How can a binder grip both the edge of a β-strand and the polar face of a neighboring helix? A strand edge offers backbone hydrogen bonds, while the helix mixes charged, amide and nonpolar side chains. This is the problem a nanobody meets on a bacterial TonB C-terminal domain-containing protein.

Target: MTHLEPAMLLHRVEPVYPPLMHQIHRAGRVELRAVISTDGTIQSLQIVGGDPGFYPSAIEAVQQWRYRPTILNGQPVEVETYITVIYQLQ

Starting nanobody: QVQLAESGGGLVQAGGSLRLSCAASGRTDDIFSMGWFRQAPGKERDFVAGIYGSGYIAYYADSVKGRFTITRDNYKNTLYLQMDSLKPEDTAVYYCKGFVYNPKTRRFEAVWGQGTLVTVSS

A model of the two together, with the target as the first chain:
């Protein structure tokens, strides 16, 4: 069978809490389907659920993330993964 | 069908400045955000700076904060990176990235330029 070295988040950019959502004390989340390129950068994002007031913030942050490339049988490959970005009030 | 073209790279002494440009063409109304990444020799491509549509907020990697300034001219569809106080560790190929919404796939998709080389000598 194959040898798989899975993707791993290396650099995370913190999402900016939208000011309006913070002012009205609204927490929430955004669920994304991501394609991670062979070089570990985000190739595509699709919103699959969550609270629309947070969507631009989540896309803006996650597109900047970098993963360790996924290696399958010695070769970097594209992978799909699901990401949940959570917005909590302090 | 969005195309990105970088320019402005070159050789500069440490402490110097450069200004990079990225011209966007094609269906530029579909661009959600633009930014700069760089790839140093032997390293993976990493984030440098971005401008995103949620109010013209600029984001910077910690290593360039206070030295680099990202701007976007929406009339010209051109992204700029002003790089001041350059250090040898800033040496890299700099790539312009666009994140473009595709309504057929309902995905935001990355589009990259071909890169421009910046070399900072001591």
């Amino acid at each position: 069978m194959t040898h798989l070295e899975p993707a791993m988040l290396l650099h995370r950019v913190e999402p900016v809490y939208p000011p309006l959502m913070h002012q009205i004390h609204r927490a929430g989340r955004v669920e994304l389907r991501a394609v991670i390129s062979t070089d570990g950068t985000i190739q595509s994002l699709q919103i699959v659920g969550g609270d629309p007031g947070f969507y631009p913030s989540a896309i803006e942050a996650v597109q900047q993330w970098r993963y360790r490339p996924t290696i399958l049988n010695g070769q970097p490959v594209e992978v799909e993964t699901y990401i949940t970005v959570i917005y909590q009030l302090q | 069908q969005v195309q990105l073209a970088e320019s402005g790279g070159g050789l500069v002494q440490a402490g110097g400045s450069l200004r990079l440009s990225c011209a966007a063409s094609g269906r530029t109304d579909d661009i959600f955000s633009m930014g700069w990444f760089r790839q140093a020799p032997g390293k993976e491509r990493d984030f440098v700076a971005g401008i995103y549509g949620s109010g013209y907020i600029a984001y910077y990697a910690d290593s360039v904060k206070g030295r680099f300034t990202i701007t976007r001219d929406n009339y010209k569809n051109t992204l700029y990176l002003q790089m001041d106080s350059l250090k040898p560790e800033d040496t890299a190929v700099y790539y312009c990235k666009g994140f473009v919404y595709n309504p057929k796939t309902r995905r935001f998709e990355a589009v990259w330029g071909q890169g421009t080389l910046v070399t900072v000598s001591s």

All structures and binding outcomes here come from a model, and none has been measured. Numbering runs sequentially along each chain, without an antibody scheme. Mutations are always in the nanobody, and each design is compared with the template, the best design so far.

## Design 1

Nanobody S54 has no steady contact, while F108 pairs backbones with target L45 and packs against I59. What does S54D/F108H do?

It is predicted to diminish binding greatly, and no reliable pose emerges. Polar histidine may suit I59 poorly, though the aspartate could contribute.

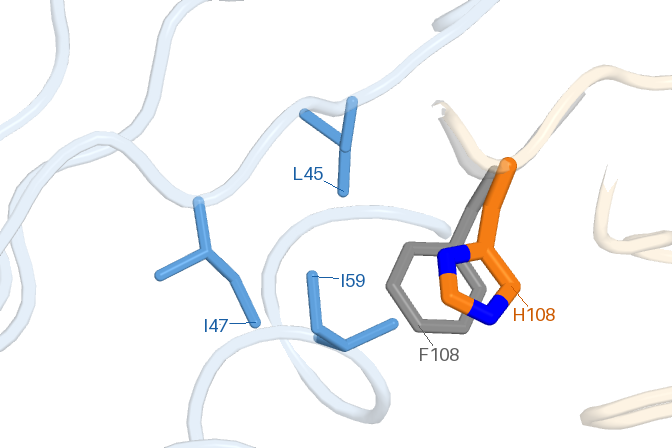
F108H overlaid on the template's pose near target L45, I47 and I59, with the old side chain gray, the new one orange and target residues blue. These views use one predicted model apiece and draw its polar contacts as dashes; the text goes by what most predictions agree on, which may be fewer bonds.

## Design 2

Y52 rests against target E60, K97 hydrogen-bonds to the Q63 backbone, and T105 grazes Q46. How does Y52R/K97R/T105L fare?

The modelled interaction gets much stronger, making this the template. R52 adds a salt bridge to E60, and R97 adds packing and hydrogen bonding with Q63. L105 still grazes Q46. The arginines probably drive the gain, although nanobody R107 also shifts, leaving target S44, E80 and the like-charged R33.

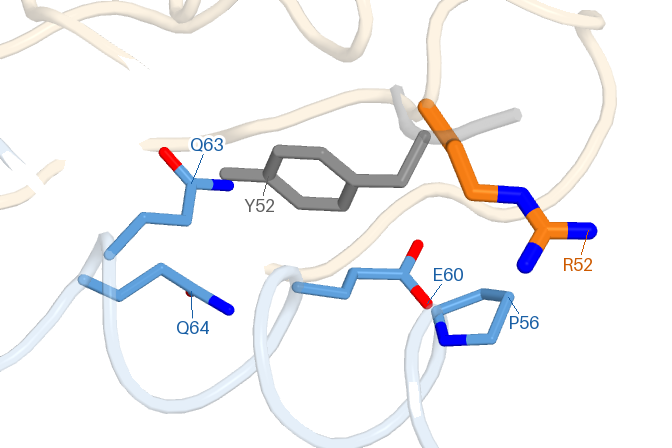
Y52R with target P56, E60, Q63 and Q64.

## Design 3

F99 lies against target I42, S44, L45, I59 and Q63, L105 brushes Q46, and F108 holds L45 and I59. What follows from F99L/L105P/F108G?

Predicted binding falls sharply, with no dependable pose. Glycine removes a ring and proline constrains the loop, so either could unsettle strand pairing.

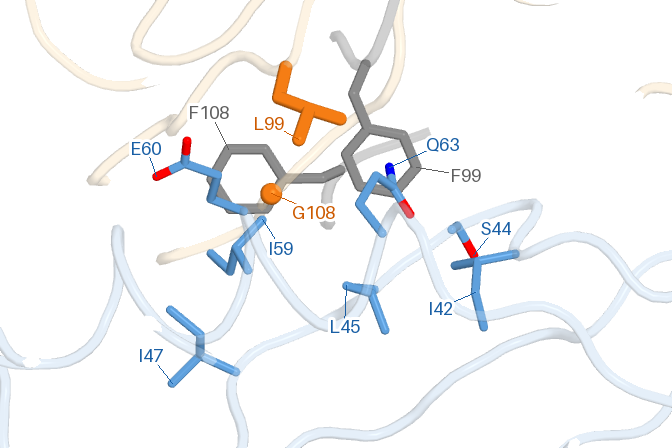
F99L/F108G with target I42, S44, L45, I59 and Q63.

## Design 4

G53 makes no lasting contact, and the R106 backbone hydrogen-bonds to target Q46. Does G53W/R106N matter?

It is predicted to boost binding and becomes the template. W53 stays off the target, N106 keeps the backbone bond, and R52 loses its packing on E60 but keeps the salt bridge. These contacts do not explain the gain.

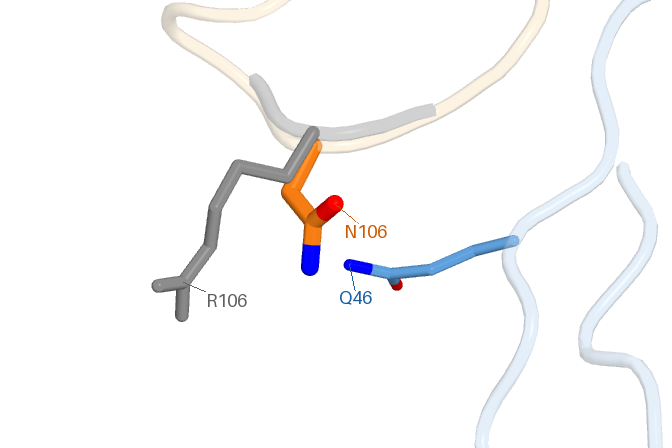
R106N beside target Q46.

## Design 5

I57 skims target E60, and R97 hydrogen-bonds to Q63 and its backbone. What about I57E/R97S?

The modelled interaction gets much weaker, and the pose is uncertain. Serine is probably too short to reach Q63, and the new glutamate may repel E60.

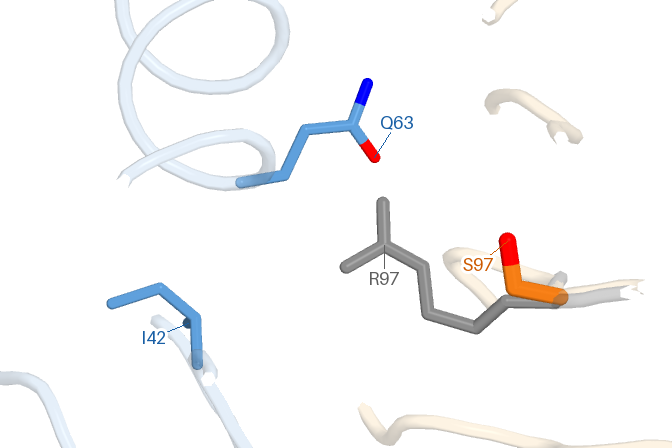
R97S overlaid on the template's pose near target I42 and Q63.

## Design 6

F32 covers target P56, I59 and E60, while Y59 packs against E60 and Q64 and hydrogen-bonds to Q63. How does F32L/Y59W compare?

It is predicted to diminish binding. L32 touches only I59, and W59 only Q64. Both replacements seem to fit the helix less fully.

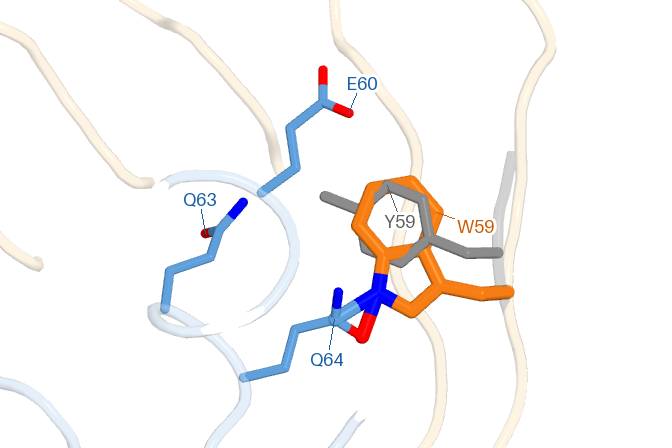
Y59W with target E60, Q63 and Q64.

## Design 7

Alongside F32 on the helix, S33 hydrogen-bonds to target Q63, and F108 contacts L45 and I59. What results from F32L/S33N/F108W?

Binding weakens in the model. N33 bonds to E60 and leans on Q63, and W108 adds I47. However, L32 loses P56 and E60, and nanobody Y59 loses its Q63 bond, which may outweigh the additions.

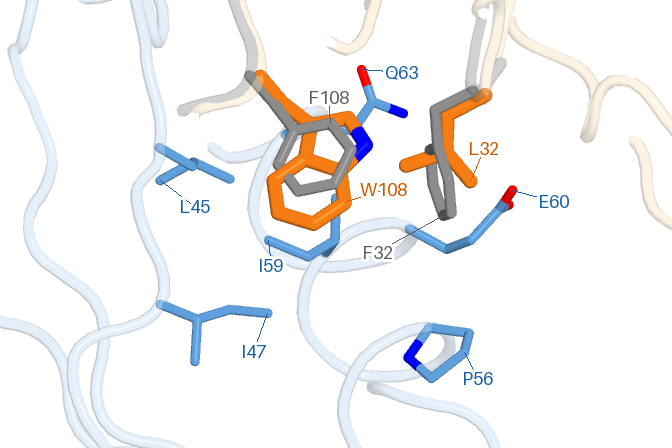
F108W/F32L with target L45, I47, P56, I59 and E60.

## Design 8

F99 sits between the target's strand and helix, and the L105 backbone bonds to Q46. What does F99W/L105I bring?

Predicted binding drops steeply. I105 keeps its bond, and W99 gains one to Q63 but loses I59. Nanobody R97 gives up a bond to Q63, and N106 its bond to Q46. The larger ring may crowd this spot.

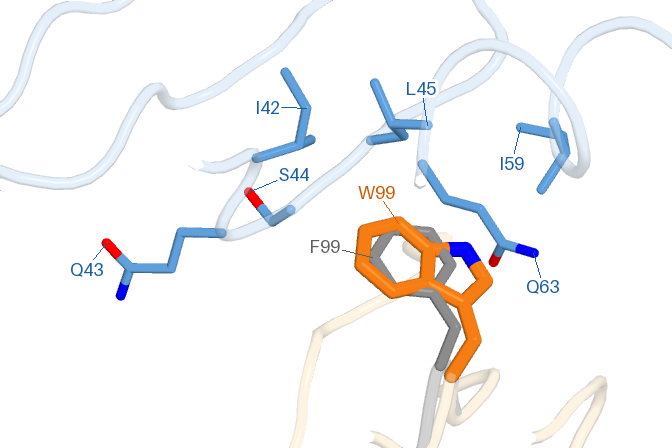
F99W with target I42, S44, L45, I59 and Q63.

## Design 9

L105 and R107 contact target Q46, while A110 pairs backbones with Q43 and packs against it. What happens with L105F/R107K/A110I?

The modelled interaction becomes far weaker, without a trustworthy pose. Branched isoleucine may obstruct the pairing at Q43, but its effect is not isolated.

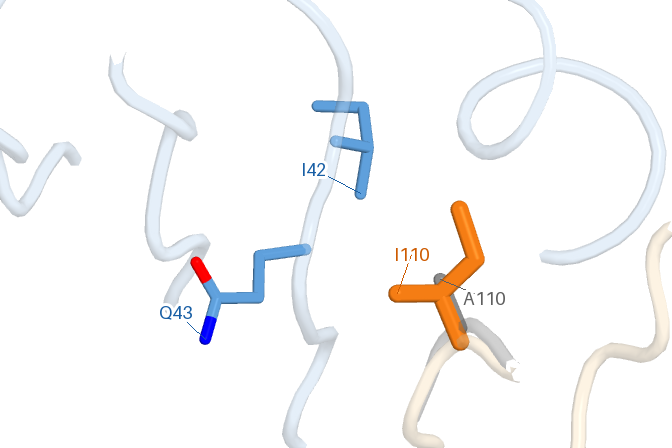
A110I with target I42 and Q43.

## Design 10

M34 has no steady contact, I57 skims target E60, F99 spans strand and helix, and E109 grazes Q43 and S44. How does M34V/I57T/F99M/E109D perform?

The modelled interaction gets stronger, and this becomes the template. V34 and T57 make no steady contact, D109 still grazes, and M99 packs only against L45 and Q63. Nanobody R107 gains S44, while R97 and N106 each shed a hydrogen bond. Flexible methionine may let the loop settle, but the contacts single out no cause.

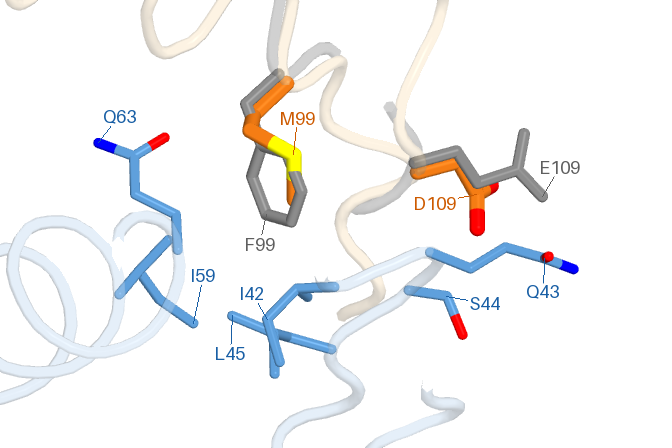
F99M/E109D with target Q43, S44, L45 and Q63.

## Design 11

F32 and Y59 line the target helix, R52 forms a salt bridge with E60, and L105 bonds to Q46. What is the effect of F32M/R52K/Y59N/L105F?

It is predicted to diminish binding severely. F105 keeps its bond, but M32 touches only I59, N59 only bonds to Q64, and K52 meets E60 without a salt bridge. The looser hold on the helix is the likely cause, and lysine's charge alone seems insufficient here.

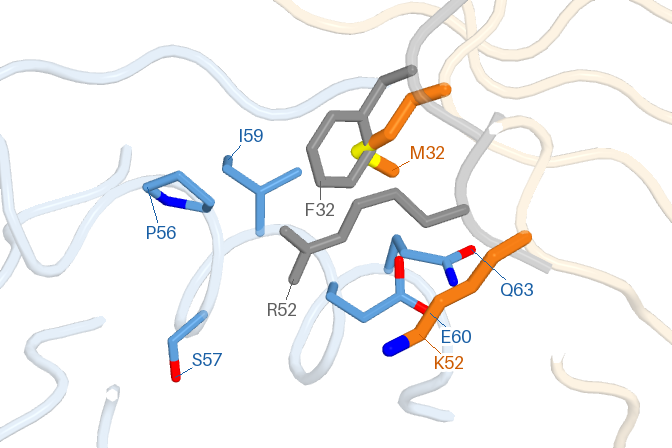
F32M/R52K with target P56, I59, E60 and Q63.

## Design 12

R107 rests on target S44 and Q46, and F108 now packs against both I47 and I59. Where does R107K/F108T lead?

Modelled binding is much weaker. K107 loses S44, and T108 retains only the backbone bond to L45. Strand pairing without nonpolar packing appears inadequate.

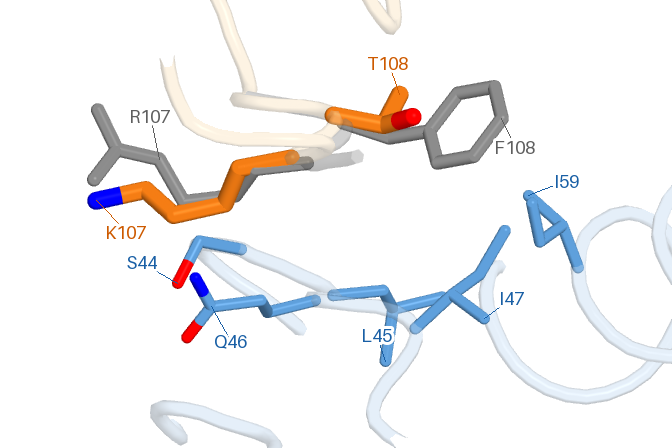
F108T/R107K with target S44, L45, Q46, I47 and I59.

## Design 13

S33 bonds to target Q63, R52 to E60 and L105 to Q46, while N106 now pairs backbones with I47. What does S33A/R52T/L105T/N106T do?

Predicted binding declines greatly, and no pose is convincing. Losing both the serine hydroxyl and the arginine charge plausibly releases the helix.

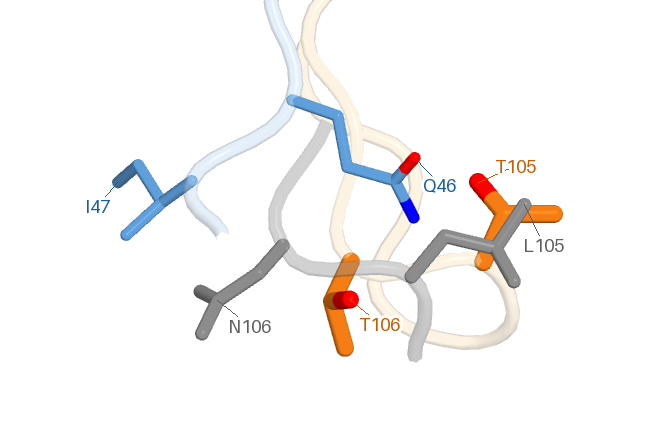
N106T/L105T overlaid on the template's pose near target Q46 and I47.

## Design 14

F32, S33 and Y59 meet the target helix, and F108 covers I47 and I59. How does F32L/S33T/Y59S/F108M fare?

The modelled interaction weakens considerably. L32 reaches only I59, T33 and S59 hardly meet the helix, and M108 trades packing on I47 for L45. Losing the rings and the hydrogen bonds from positions 33 and 59 probably adds up.

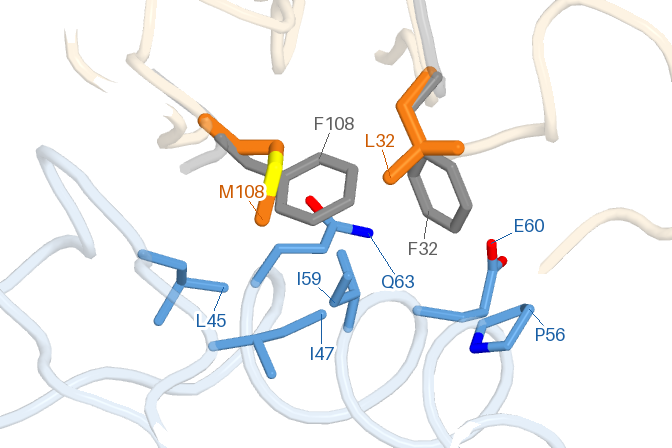
F108M/F32L with target L45, I47, P56, I59 and E60.

## Design 15

R107 touches target S44 and Q46, beside F108 on I47 and I59. What comes of R107K/F108M?

A large loss of binding is predicted. M108 keeps the L45 bond and I59 but misses I47, and K107 again loses S44. Broad, flat side chains may cover this strand better, though neither mutation is tested alone.

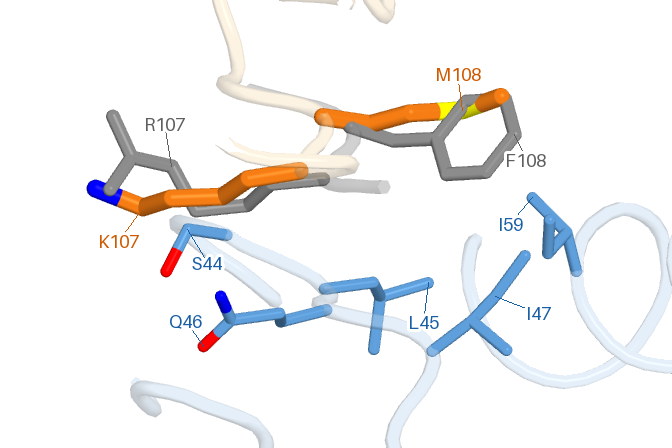
F108M/R107K with target S44, L45, Q46, I47 and I59.

## Design 16

R52 pairs with target E60, R97 bonds to the Q63 backbone, and N106 lies along I47. What about R52Q/R97D/N106K?

Computed binding is far poorer, with no reliable pose. Glutamine cannot form the salt bridge, and aspartate cannot donate a hydrogen bond to a backbone carbonyl, so both anchors are probably lost.

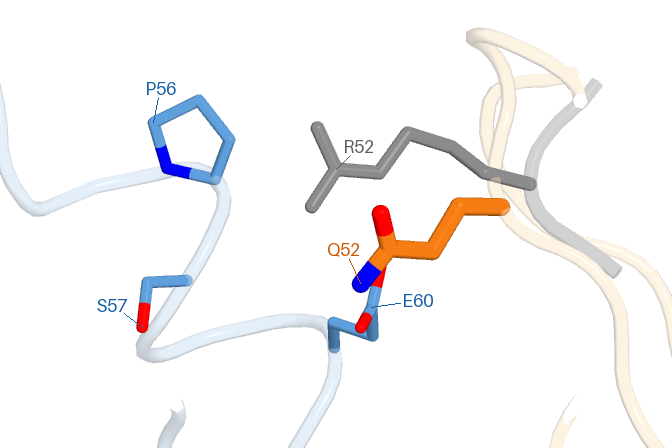
R52Q overlaid on the template's pose near target P56, S57 and E60.

## Design 17

R97 and L105 hydrogen-bond to target Q63 and Q46, respectively. How does R97Y/L105N compare?

It is predicted to diminish binding sharply, leaving the pose unresolved. Rigid tyrosine may fail to reach the Q63 backbone as lysine and arginine do, though N105 could also matter.

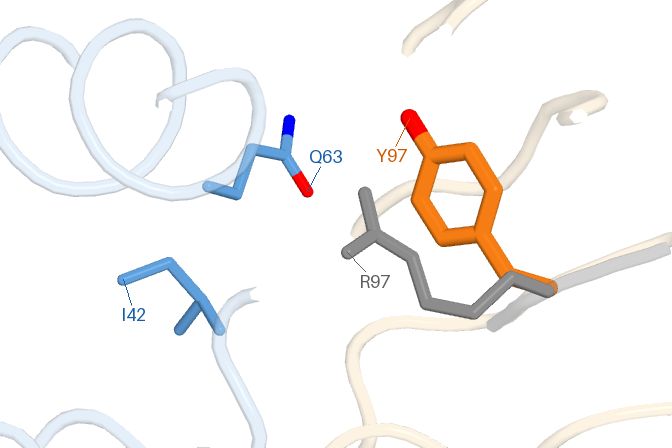
R97Y overlaid on the template's pose near target I42 and Q63.

## What the target wants

Design 10 is the best overall, carrying forward the mutations of designs 2 and 4. Its interface is confidently modelled, and it is predicted to bind far better than the start.

Final nanobody: QVQLAESGGGLVQAGGSLRLSCAASGRTDDIFSVGWFRQAPGKERDFVAGIRWSGYTAYYADSVKGRFTITRDNYKNTLYLQMDSLKPEDTAVYYCRGMVYNPKLNRFDAVWGQGTLVTVSS

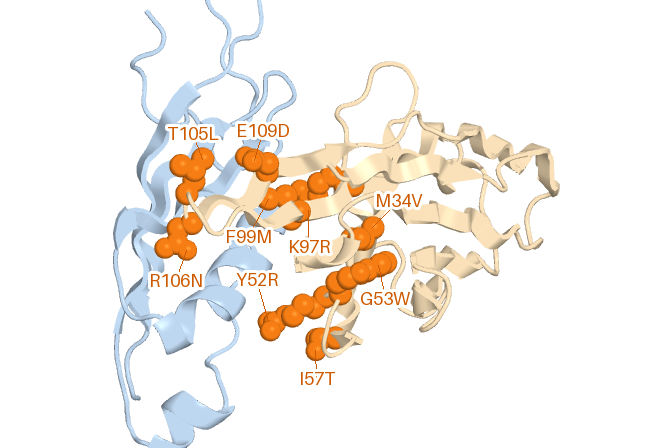
The final complex, with the target pale blue, the nanobody pale orange and side chains that differ from the start as orange spheres.

Along the strand, the predictions favor a CDR3 whose backbone at N106, F108 and A110 pairs with target I47, L45 and Q43. They favor phenylalanine at 108 to cover I47 and I59, arginine at 107, a small residue at 110 and a moderately sized nonpolar residue such as methionine at 99.

On the helix, they favor nanobody R52 opposite target E60, a long donor at 97 for the Q63 backbone, and S33 bonding to Q63. Aromatic F32 and Y59 cover the surface from target P56 to Q64. In the unmutated framework, R45 and D46 form salt bridges with target D39 and R66.

The predictions argue against shrinking the rings at nanobody positions 32, 59 and 108, putting tryptophan at 99, or giving up the arginines at 52, 97 and 107. Because mutations always came in groups, each single-position preference remains an inference.